Q: The target is a bacterial addiction module antidote protein of the HigA family.

Target sequence: MIRVPTHREPTHPGEMLLEEFLQPMDITQRELAAAIHVPYQRINELVNKKRGVTPSTALRLARFFGVSADFWLNLQMRWDLFKAE

Starting nanobody: EVQLVESGGGLVQPGGSLRLSCAASGRPISDLDTAWYRQAPGKGRELVAGIYGEDYLKYADSVKGRFTISRDNAKNTLYLQMNSLRPEDTAVYYCVAYVYRADPLDLVGVTLHRYWGQGTLVTVSS

Backbone model:
């Protein structure tokens, strides 16, 4: 039986958003969507890795959490590079 | 790097009011996501109210209509106005500020720092 991956998938921006931002601050996806003026489905799809973060969304997240837009875009770039390999 | 000091707790009768203050230093409170939590004896901490981003307000269902969170940026202070107090509001009240620190050596590295005050006791009793 062969198993054990030798390389880890990078953290998707949506996984980062849910686990390191929303959960520690007790903010729901619906509350975040309302607060940054995007449709709930956009946040839900991001968290479920069905959507990437765009520059527009990165800017909105940066203003809300106080982390640069570059942080979110670098997460997305790292994810995209991994998937292209 | 953020220090928070709560004040304004005390003993109050049911139906009474108190205003809690949380004086911040080290960073402008206008730049921070902030909240009030409370912890009743033998229970975990629970969110009471929060201010996130520029002006998004959140309240626990148990306090909606009775409590009001606000801040005064000139005084660098977060407030919780508590009206129509009930015995179940008895708890130690804590303010918290959230700061995300980017890792200078990792473009996707971030650490959440939670800065808590020491708490202020509110007792609601006849």
């Amino acid at each position: 039986m062969i198993r054990v991956p030798t390389h880890r998938e990078p953290t998707h921006p949506g996984e980062m958003l849910l686990e390191e931002f929303l959960q520690p601050m007790d903010i729901t996806q619906r509350e975040l969507a309302a607060a940054i003026h995007v449709p709930y489905q956009r946040i839900n799809e991001l968290v479920n890795k069905k959507r990437g973060v765009t520059p527009s969304t990165a800017l909105r997240l940066a203003r809300f959490f106080g982390v640069s837009a570059d942080f979110w875009l670098n997460l997305q770039m790292r994810w995209d590079l991994f998937k292209a390999e | 790097e953020v220090q928070l000091v709560e004040s304004g707790g005390g003993l109050v009768q049911p139906g009474g009011s108190l205003r809690l203050s949380c004086a911040a230093s080290g960073r402008p409170i206008s730049d921070l996501d902030t909240a009030w939590y409370r912890q009743a004896p033998g229970k975990g901490r629970e969110l009471v109210a929060g201010i996130y981003g520029e002006d998004y307000l959140k309240y626990a269902d148990s306090v909606k209509g009775r409590f009001t969170i606000s801040r005064d940026n000139a005084k660098n202070t977060l407030y919780l106005q508590m009206n129509s107090l009930r015995p179940e509001d008895t708890a130690v009240y804590y303010c918290v500020a959230y700061v995300y620190r980017a890792d200078p050596l990792d473009l996707v590295g971030v650490t959440l720092h939670r800065y808590w005050g020491q708490g202020t006791l509110v007792t609601v009793s006849s």

A: All structures and binding outcomes here are computed predictions, not measurements.

Q: What happens with Y100R, D106S and V108S in the binder's CDR3?

A: Tyr100 lies against target Phe21, Met25 and Val67 and hydrogen-bonds to the Glu20 backbone. Asp106 forms a salt bridge with target Arg78, which Val108 touches along with Asn74 and Leu75. The round is predicted to be very harmful, so the starting design remains the template. Arg100 trades target Glu20 and Met25 for Phe65, Ser106 has no stable partner, and Ser108 shifts to target Met16. Polar replacements probably cover this largely hydrophobic surface poorly.

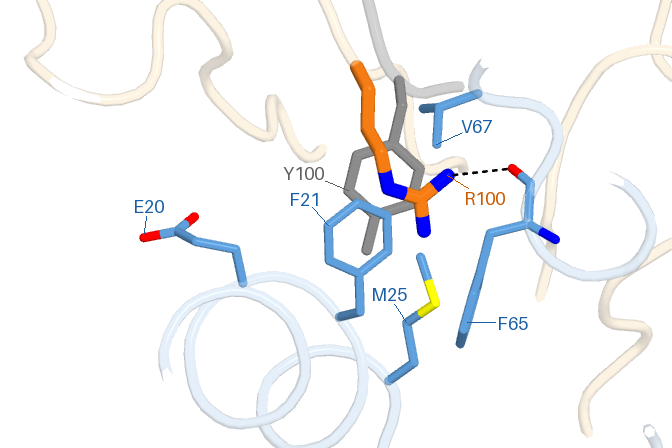
Y100R is shown with target Phe21, Met25 and Phe65, the old side chain gray, the new one orange and the target blue. These views use one predicted model apiece and draw its polar contacts as dashes; the description keeps to bonds found in a majority of the models.

Q: What about Y56R in CDR2, with D106Y?

A: Tyr56 rests on target Glu31 and Ala35, while Asp106 pairs with target Arg78. The combination is predicted to be strongly harmful. No reliable binding arrangement emerges, so contacts cannot explain why.

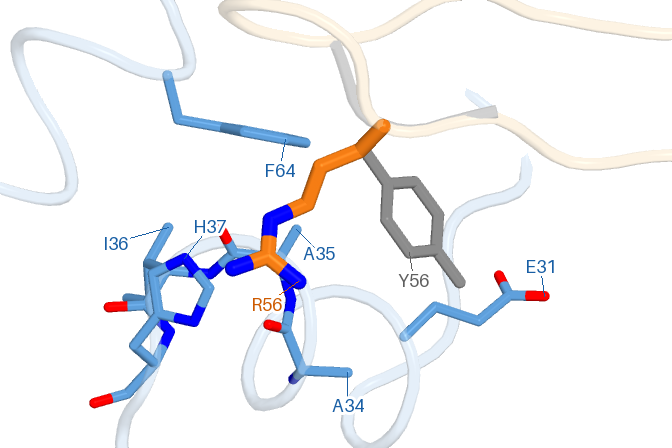
Y56R is overlaid on the template's pose near target Glu31 and Ala35.

Q: And Y98H, L107I and V108I in CDR3?

A: Tyr98 touches target Met25, Leu107 meets target Asn74, and Val108 spans target Asn74, Leu75 and Arg78. These changes are predicted to be harmful. All three keep their partners, and binder Arg114 gains a hydrogen bond to the target's Pro24 backbone, leaving the decline unexplained.

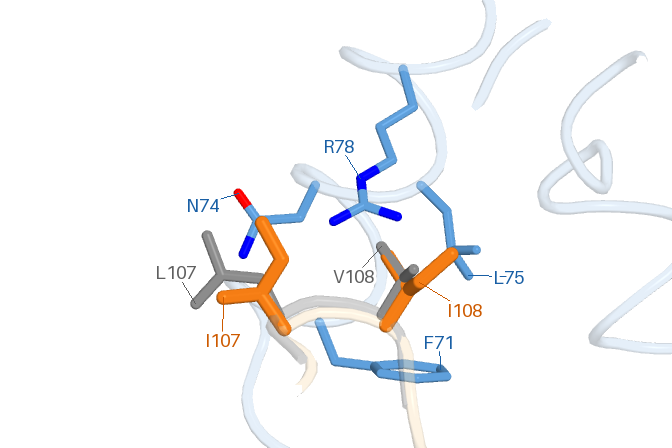
V108I and L107I appear beside target Asn74, Leu75 and Arg78.

Q: How do Y56L, Y98V and Y100N fare?

A: These tyrosines cover target Glu31 and Ala35 and the patch around Met25. Replacing them together is predicted to be very harmful. The binder cannot be placed with confidence; losing three rings may remove too much contact surface.

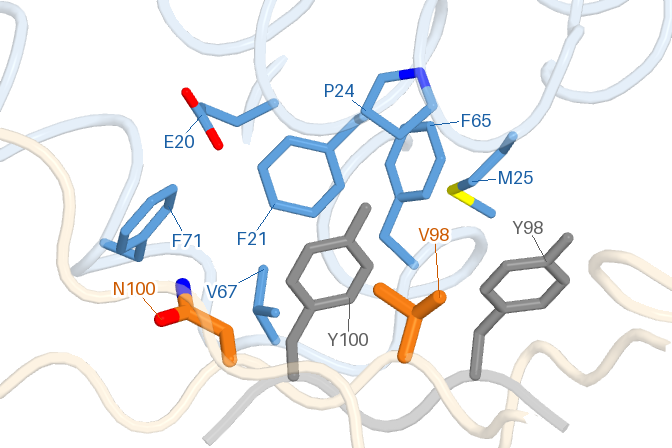
Y100N and Y98V are drawn with target Phe21, Met25 and Val67.

Q: What if Y98V comes with Y100W?

A: Both tyrosines touch target Met25, and Tyr100 also bonds to the target's Glu20 backbone. This pair is predicted to be harmful. Both replacements still reach Met25, and Trp100 adds target Phe65 but lacks the backbone bond. Binder Tyr37 and Leu112 lose target Asp26 and Pro24, respectively, suggesting that the reshaped side chains disturb the surrounding fit.

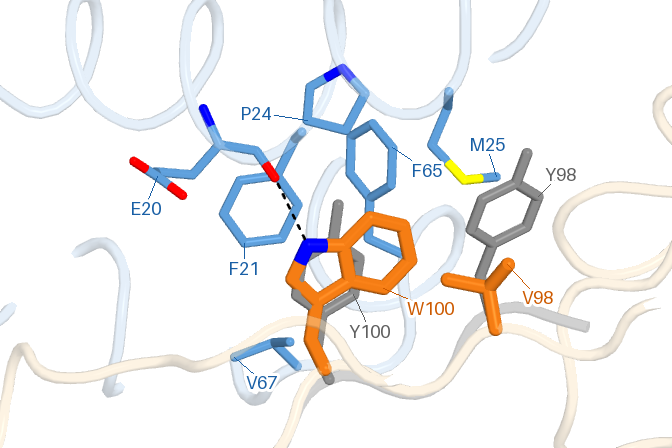
Y100W and Y98V appear with target Phe21, Met25 and Phe65.

Q: What comes of K58H, D106W and L112G?

A: Lys58 in CDR2 forms a salt bridge with target Glu31 and bonds to the Asp26 backbone. In CDR3, Asp106 pairs with target Arg78 and Leu112 touches target Pro24. The set is predicted to be severely harmful. No dependable pose remains, perhaps because two charge pairs and a hydrophobic contact are removed at once.

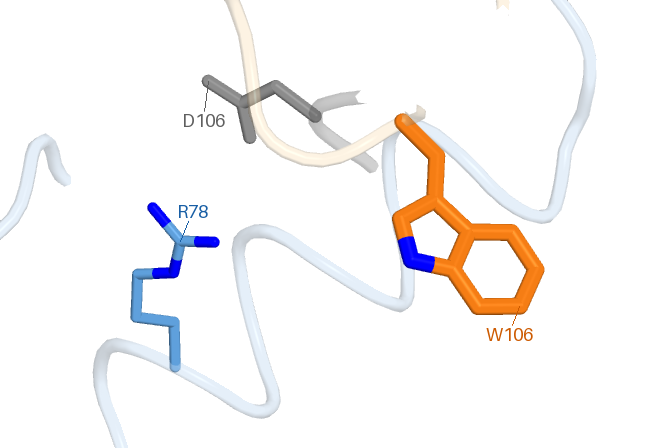
D106W is overlaid on the template's pose beside target Arg78.

Q: How about Y56W with A102I?

A: Tyr56 contacts target Glu31 and Ala35, while Ala102 in CDR3 has no consistent partner. The round is predicted to be helpful, and this design becomes the template. Trp56 keeps both contacts and adds target Phe64; Ile102 reaches target Val67 and Phe71. Larger hydrophobic side chains plausibly fill unused space, though their contributions cannot be separated.

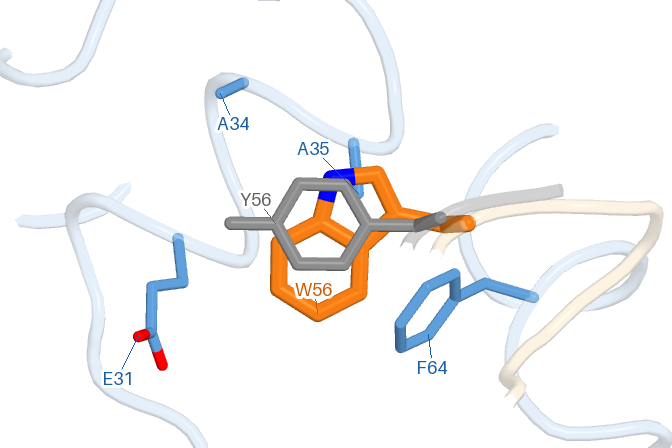
Y56W is shown with target Glu31, Ala35 and Phe64.

Q: What do G109V and R114W do in CDR3?

A: Gly109 grazes target Phe71, and Arg114 rests on target Pro24. Together the changes are predicted to be very harmful. Trp114 retains Pro24, while Val109 makes no lasting contact. These small differences do not account for so large a decline.

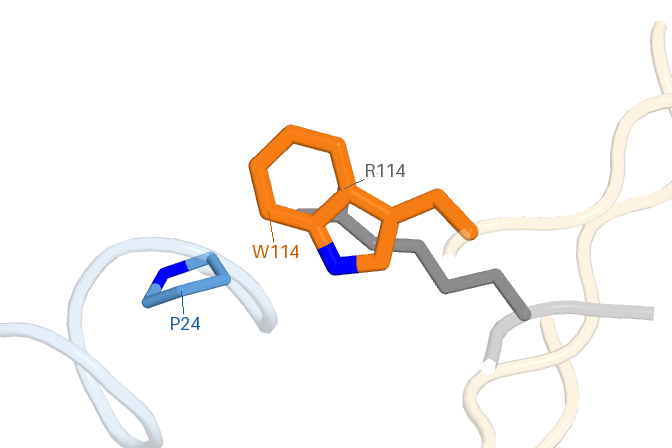
R114W appears beside target Pro24.

Q: And W56M with L112I?

A: Trp56 covers target Glu31, Ala35 and Phe64, and Leu112 meets target Pro24. This round is predicted to be harmful. Met56 keeps the same partners, but Ile112 only brushes the target. Binder Gly53 and Tyr100 lose hydrogen bonds to the target's backbone while Tyr52 and Tyr98 gain them, suggesting a shifted, less favorable fit.

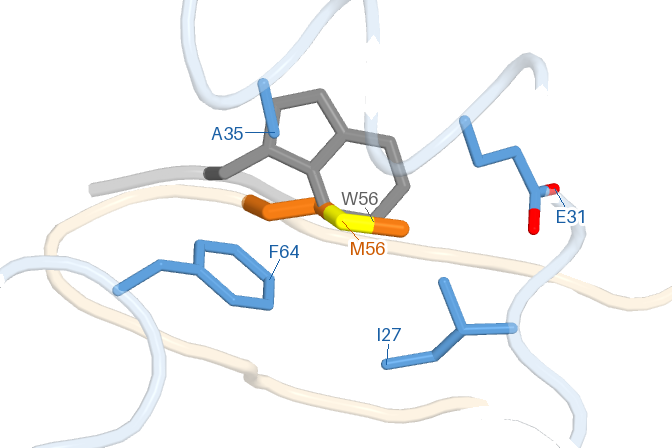
W56M is drawn with target Glu31, Ala35 and Phe64.

Q: What follows from Y52F, Y100P and V108F?

A: Tyr52 in CDR2 contacts target Met25, Ile27 and Phe64. Tyr100 engages target Glu20, Phe21, Met25 and Val67, and Val108 meets target Asn74, Leu75 and Arg78. The changes are predicted to be harmless, leaving things about level, and the template stays. Both phenylalanines keep those partners, while Pro100 retains only target Phe21 and Val67. Either the lost contacts matter little or gains offset them.

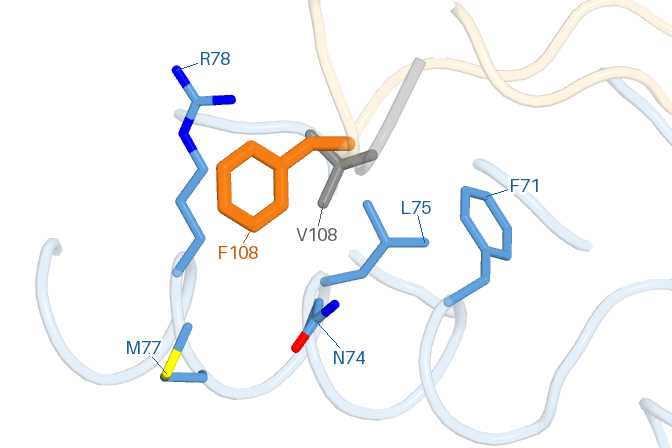
V108F is shown with target Asn74, Leu75 and Arg78.

Q: What about L107P and G109K in CDR3?

A: Leu107 only skims target Phe71, Asn74 and Arg78, and Gly109 skims Phe71. The pair is predicted to be helpful and enters the template. The new residues touch just as lightly, so contacts do not explain the gain. Proline might steady the loop, or lysine might suit an exposed position.

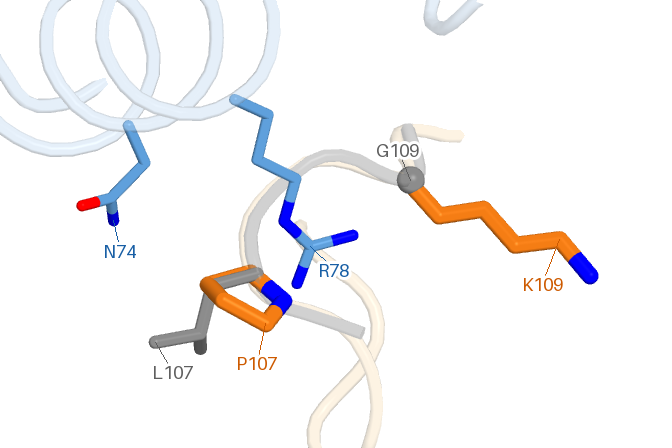
L107P and G109K appear near target Asn74 and Arg78.

Q: How does D55G fare alongside Y100P and V108F?

A: Asp55 in CDR2 has no stable target partner. Tyr100 still engages target Glu20, Phe21, Met25 and Val67, and Val108 the target helix around Leu75. The trio is predicted to be helpful and is carried forward. Gly55 stays out of contact, Pro100 touches target Phe21 and Val67, and Phe108 lies along that helix. Binder Glu54, Val110 and Leu112 gain target Arg63, Met16 and Phe21, respectively, although the Asp106 salt bridge disappears. Glycine may let CDR2 settle, but the template and position 52 also differ from the earlier Y100P and V108F round, so the credit is uncertain.

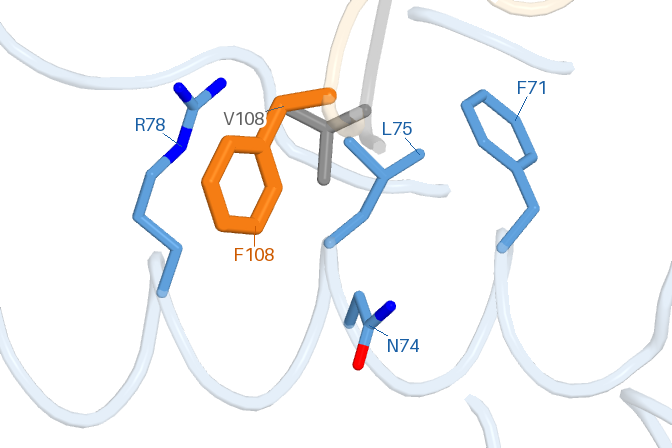
V108F is drawn with target Phe71, Asn74, Leu75 and Arg78.

Q: What happens with E54I and W56R in CDR2?

A: Glu54 touches target Arg63, and Trp56 covers target Glu31, Ala35 and Phe64. Changing both is predicted to be very harmful. Ile54 loses its contact, and Arg56 keeps only target Ala35. Arginine probably cannot replace the broad ring, even with an acidic target residue nearby.

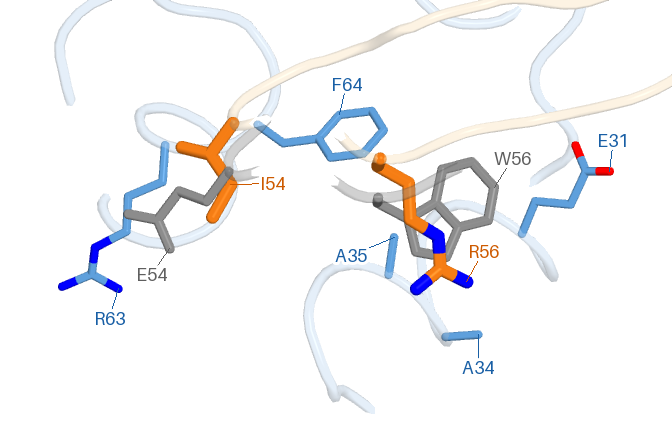
W56R and E54I appear with target Glu31, Ala35, Arg63 and Phe64.

Q: And Y98F with L112Y?

A: Both original residues touch target Met25, and Leu112 also reaches target Phe21. The result is predicted to be strongly harmful. Both replacements keep Met25, but Tyr112 loses Phe21. Its ring may fit poorly, though the hydroxyl missing from binder position 98 could also matter.

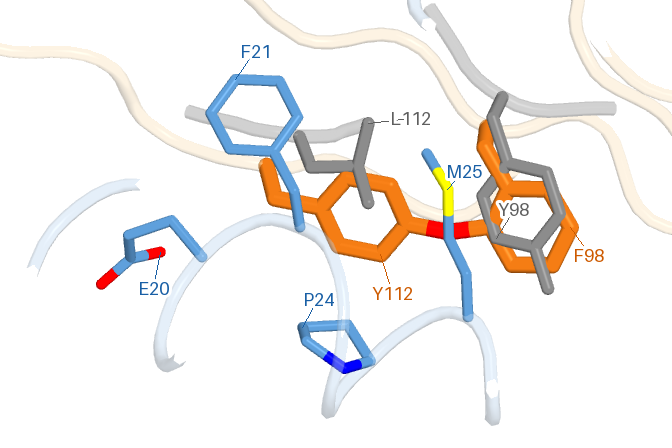
L112Y and Y98F are shown with target Phe21, Pro24 and Met25.

Q: What do F108G and V110W do in CDR3?

A: Phe108 covers target Asn74, Leu75 and Arg78, while Val110 sits among target Met16, Phe21 and Phe71. This round is predicted to be very harmful. Gly108 offers only a backbone hydrogen bond to target Arg78, and Trp110 moves onto target Val67 and Phe71. Binder Pro100 and Ile102 lose contacts too, suggesting that tryptophan crowds them while glycine leaves the helix uncovered.

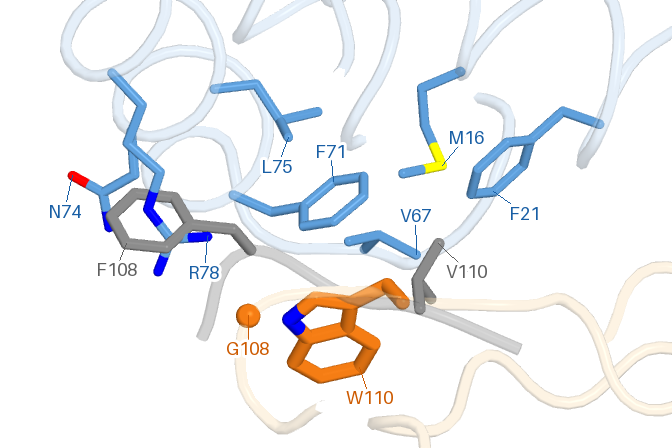
V110W and F108G appear with target Met16, Phe21, Phe71 and Arg78.

Q: How about G53D and W56I in CDR2?

A: Gly53 makes a backbone-to-backbone hydrogen bond with target Phe64, which Trp56 touches along with Glu31 and Ala35. The pair is predicted to be severely harmful. No trustworthy pose results; aspartate may obstruct the close backbone approach, and isoleucine offers less surface.

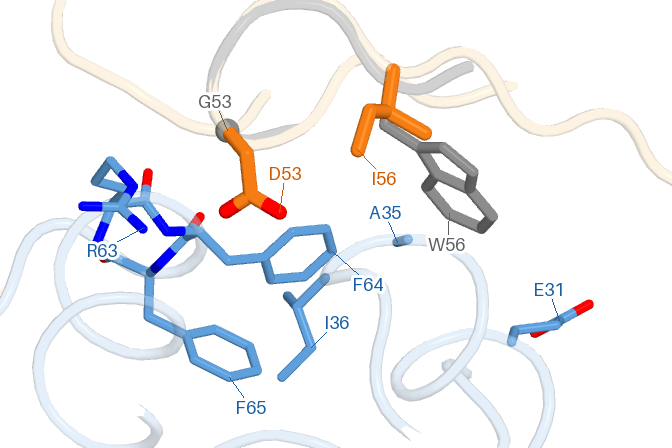
G53D and W56I are overlaid on the template's pose near target Ala35, Arg63 and Phe64.

Q: Which design is best overall?

A: The one carrying D55G, Y56W, Y100P, A102I, L107P, V108F and G109K. It is predicted to be far better than the start, with a confidently modelled interface.

Its sequence: EVQLVESGGGLVQPGGSLRLSCAASGRPISDLDTAWYRQAPGKGRELVAGIYGEGWLKYADSVKGRFTISRDNAKNTLYLQMNSLRPEDTAVYYCVAYVPRIDPLDPFKVTLHRYWGQGTLVTVSS

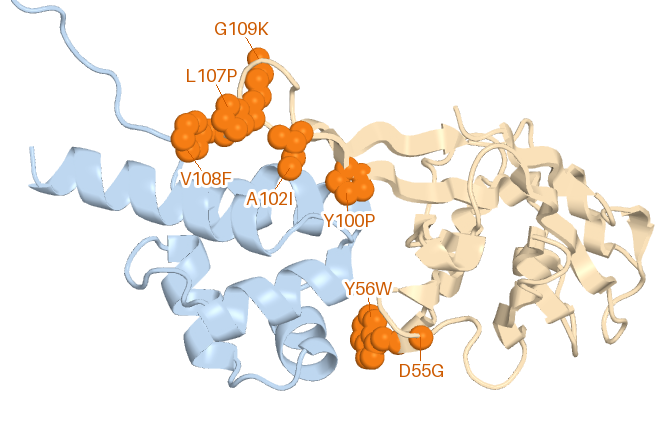
The whole complex shows the target in pale blue, the binder in pale orange and the changed side chains as orange spheres.

Q: What does this target want from a binder?

A: The predictions favor closely fitted hydrophobic side chains in CDR3. Pro100, Ile102, Val110 and Leu112 cover the target's Met16, Phe21, Met25, Val67 and Phe71, flanked by Tyr98 on target Met25 and Phe108 on the target helix around Leu75.

In CDR2, they favor aromatic rings at 52 and 56 around target Phe64, glycine at 53 for the backbone bond, Glu54 beside target Arg63, and Lys58 paired with target Glu31. Framework Tyr37 adds a hydrogen bond to target Asp26. Binder Gly55, Pro107 and Lys109 accompany gains despite little or no contact.

They disfavor designs with arginine or nonaromatic residues at 56, very small residues at 108, or bulky rings at 110 and 112. Because the changes come in groups, each single-position preference remains an inference.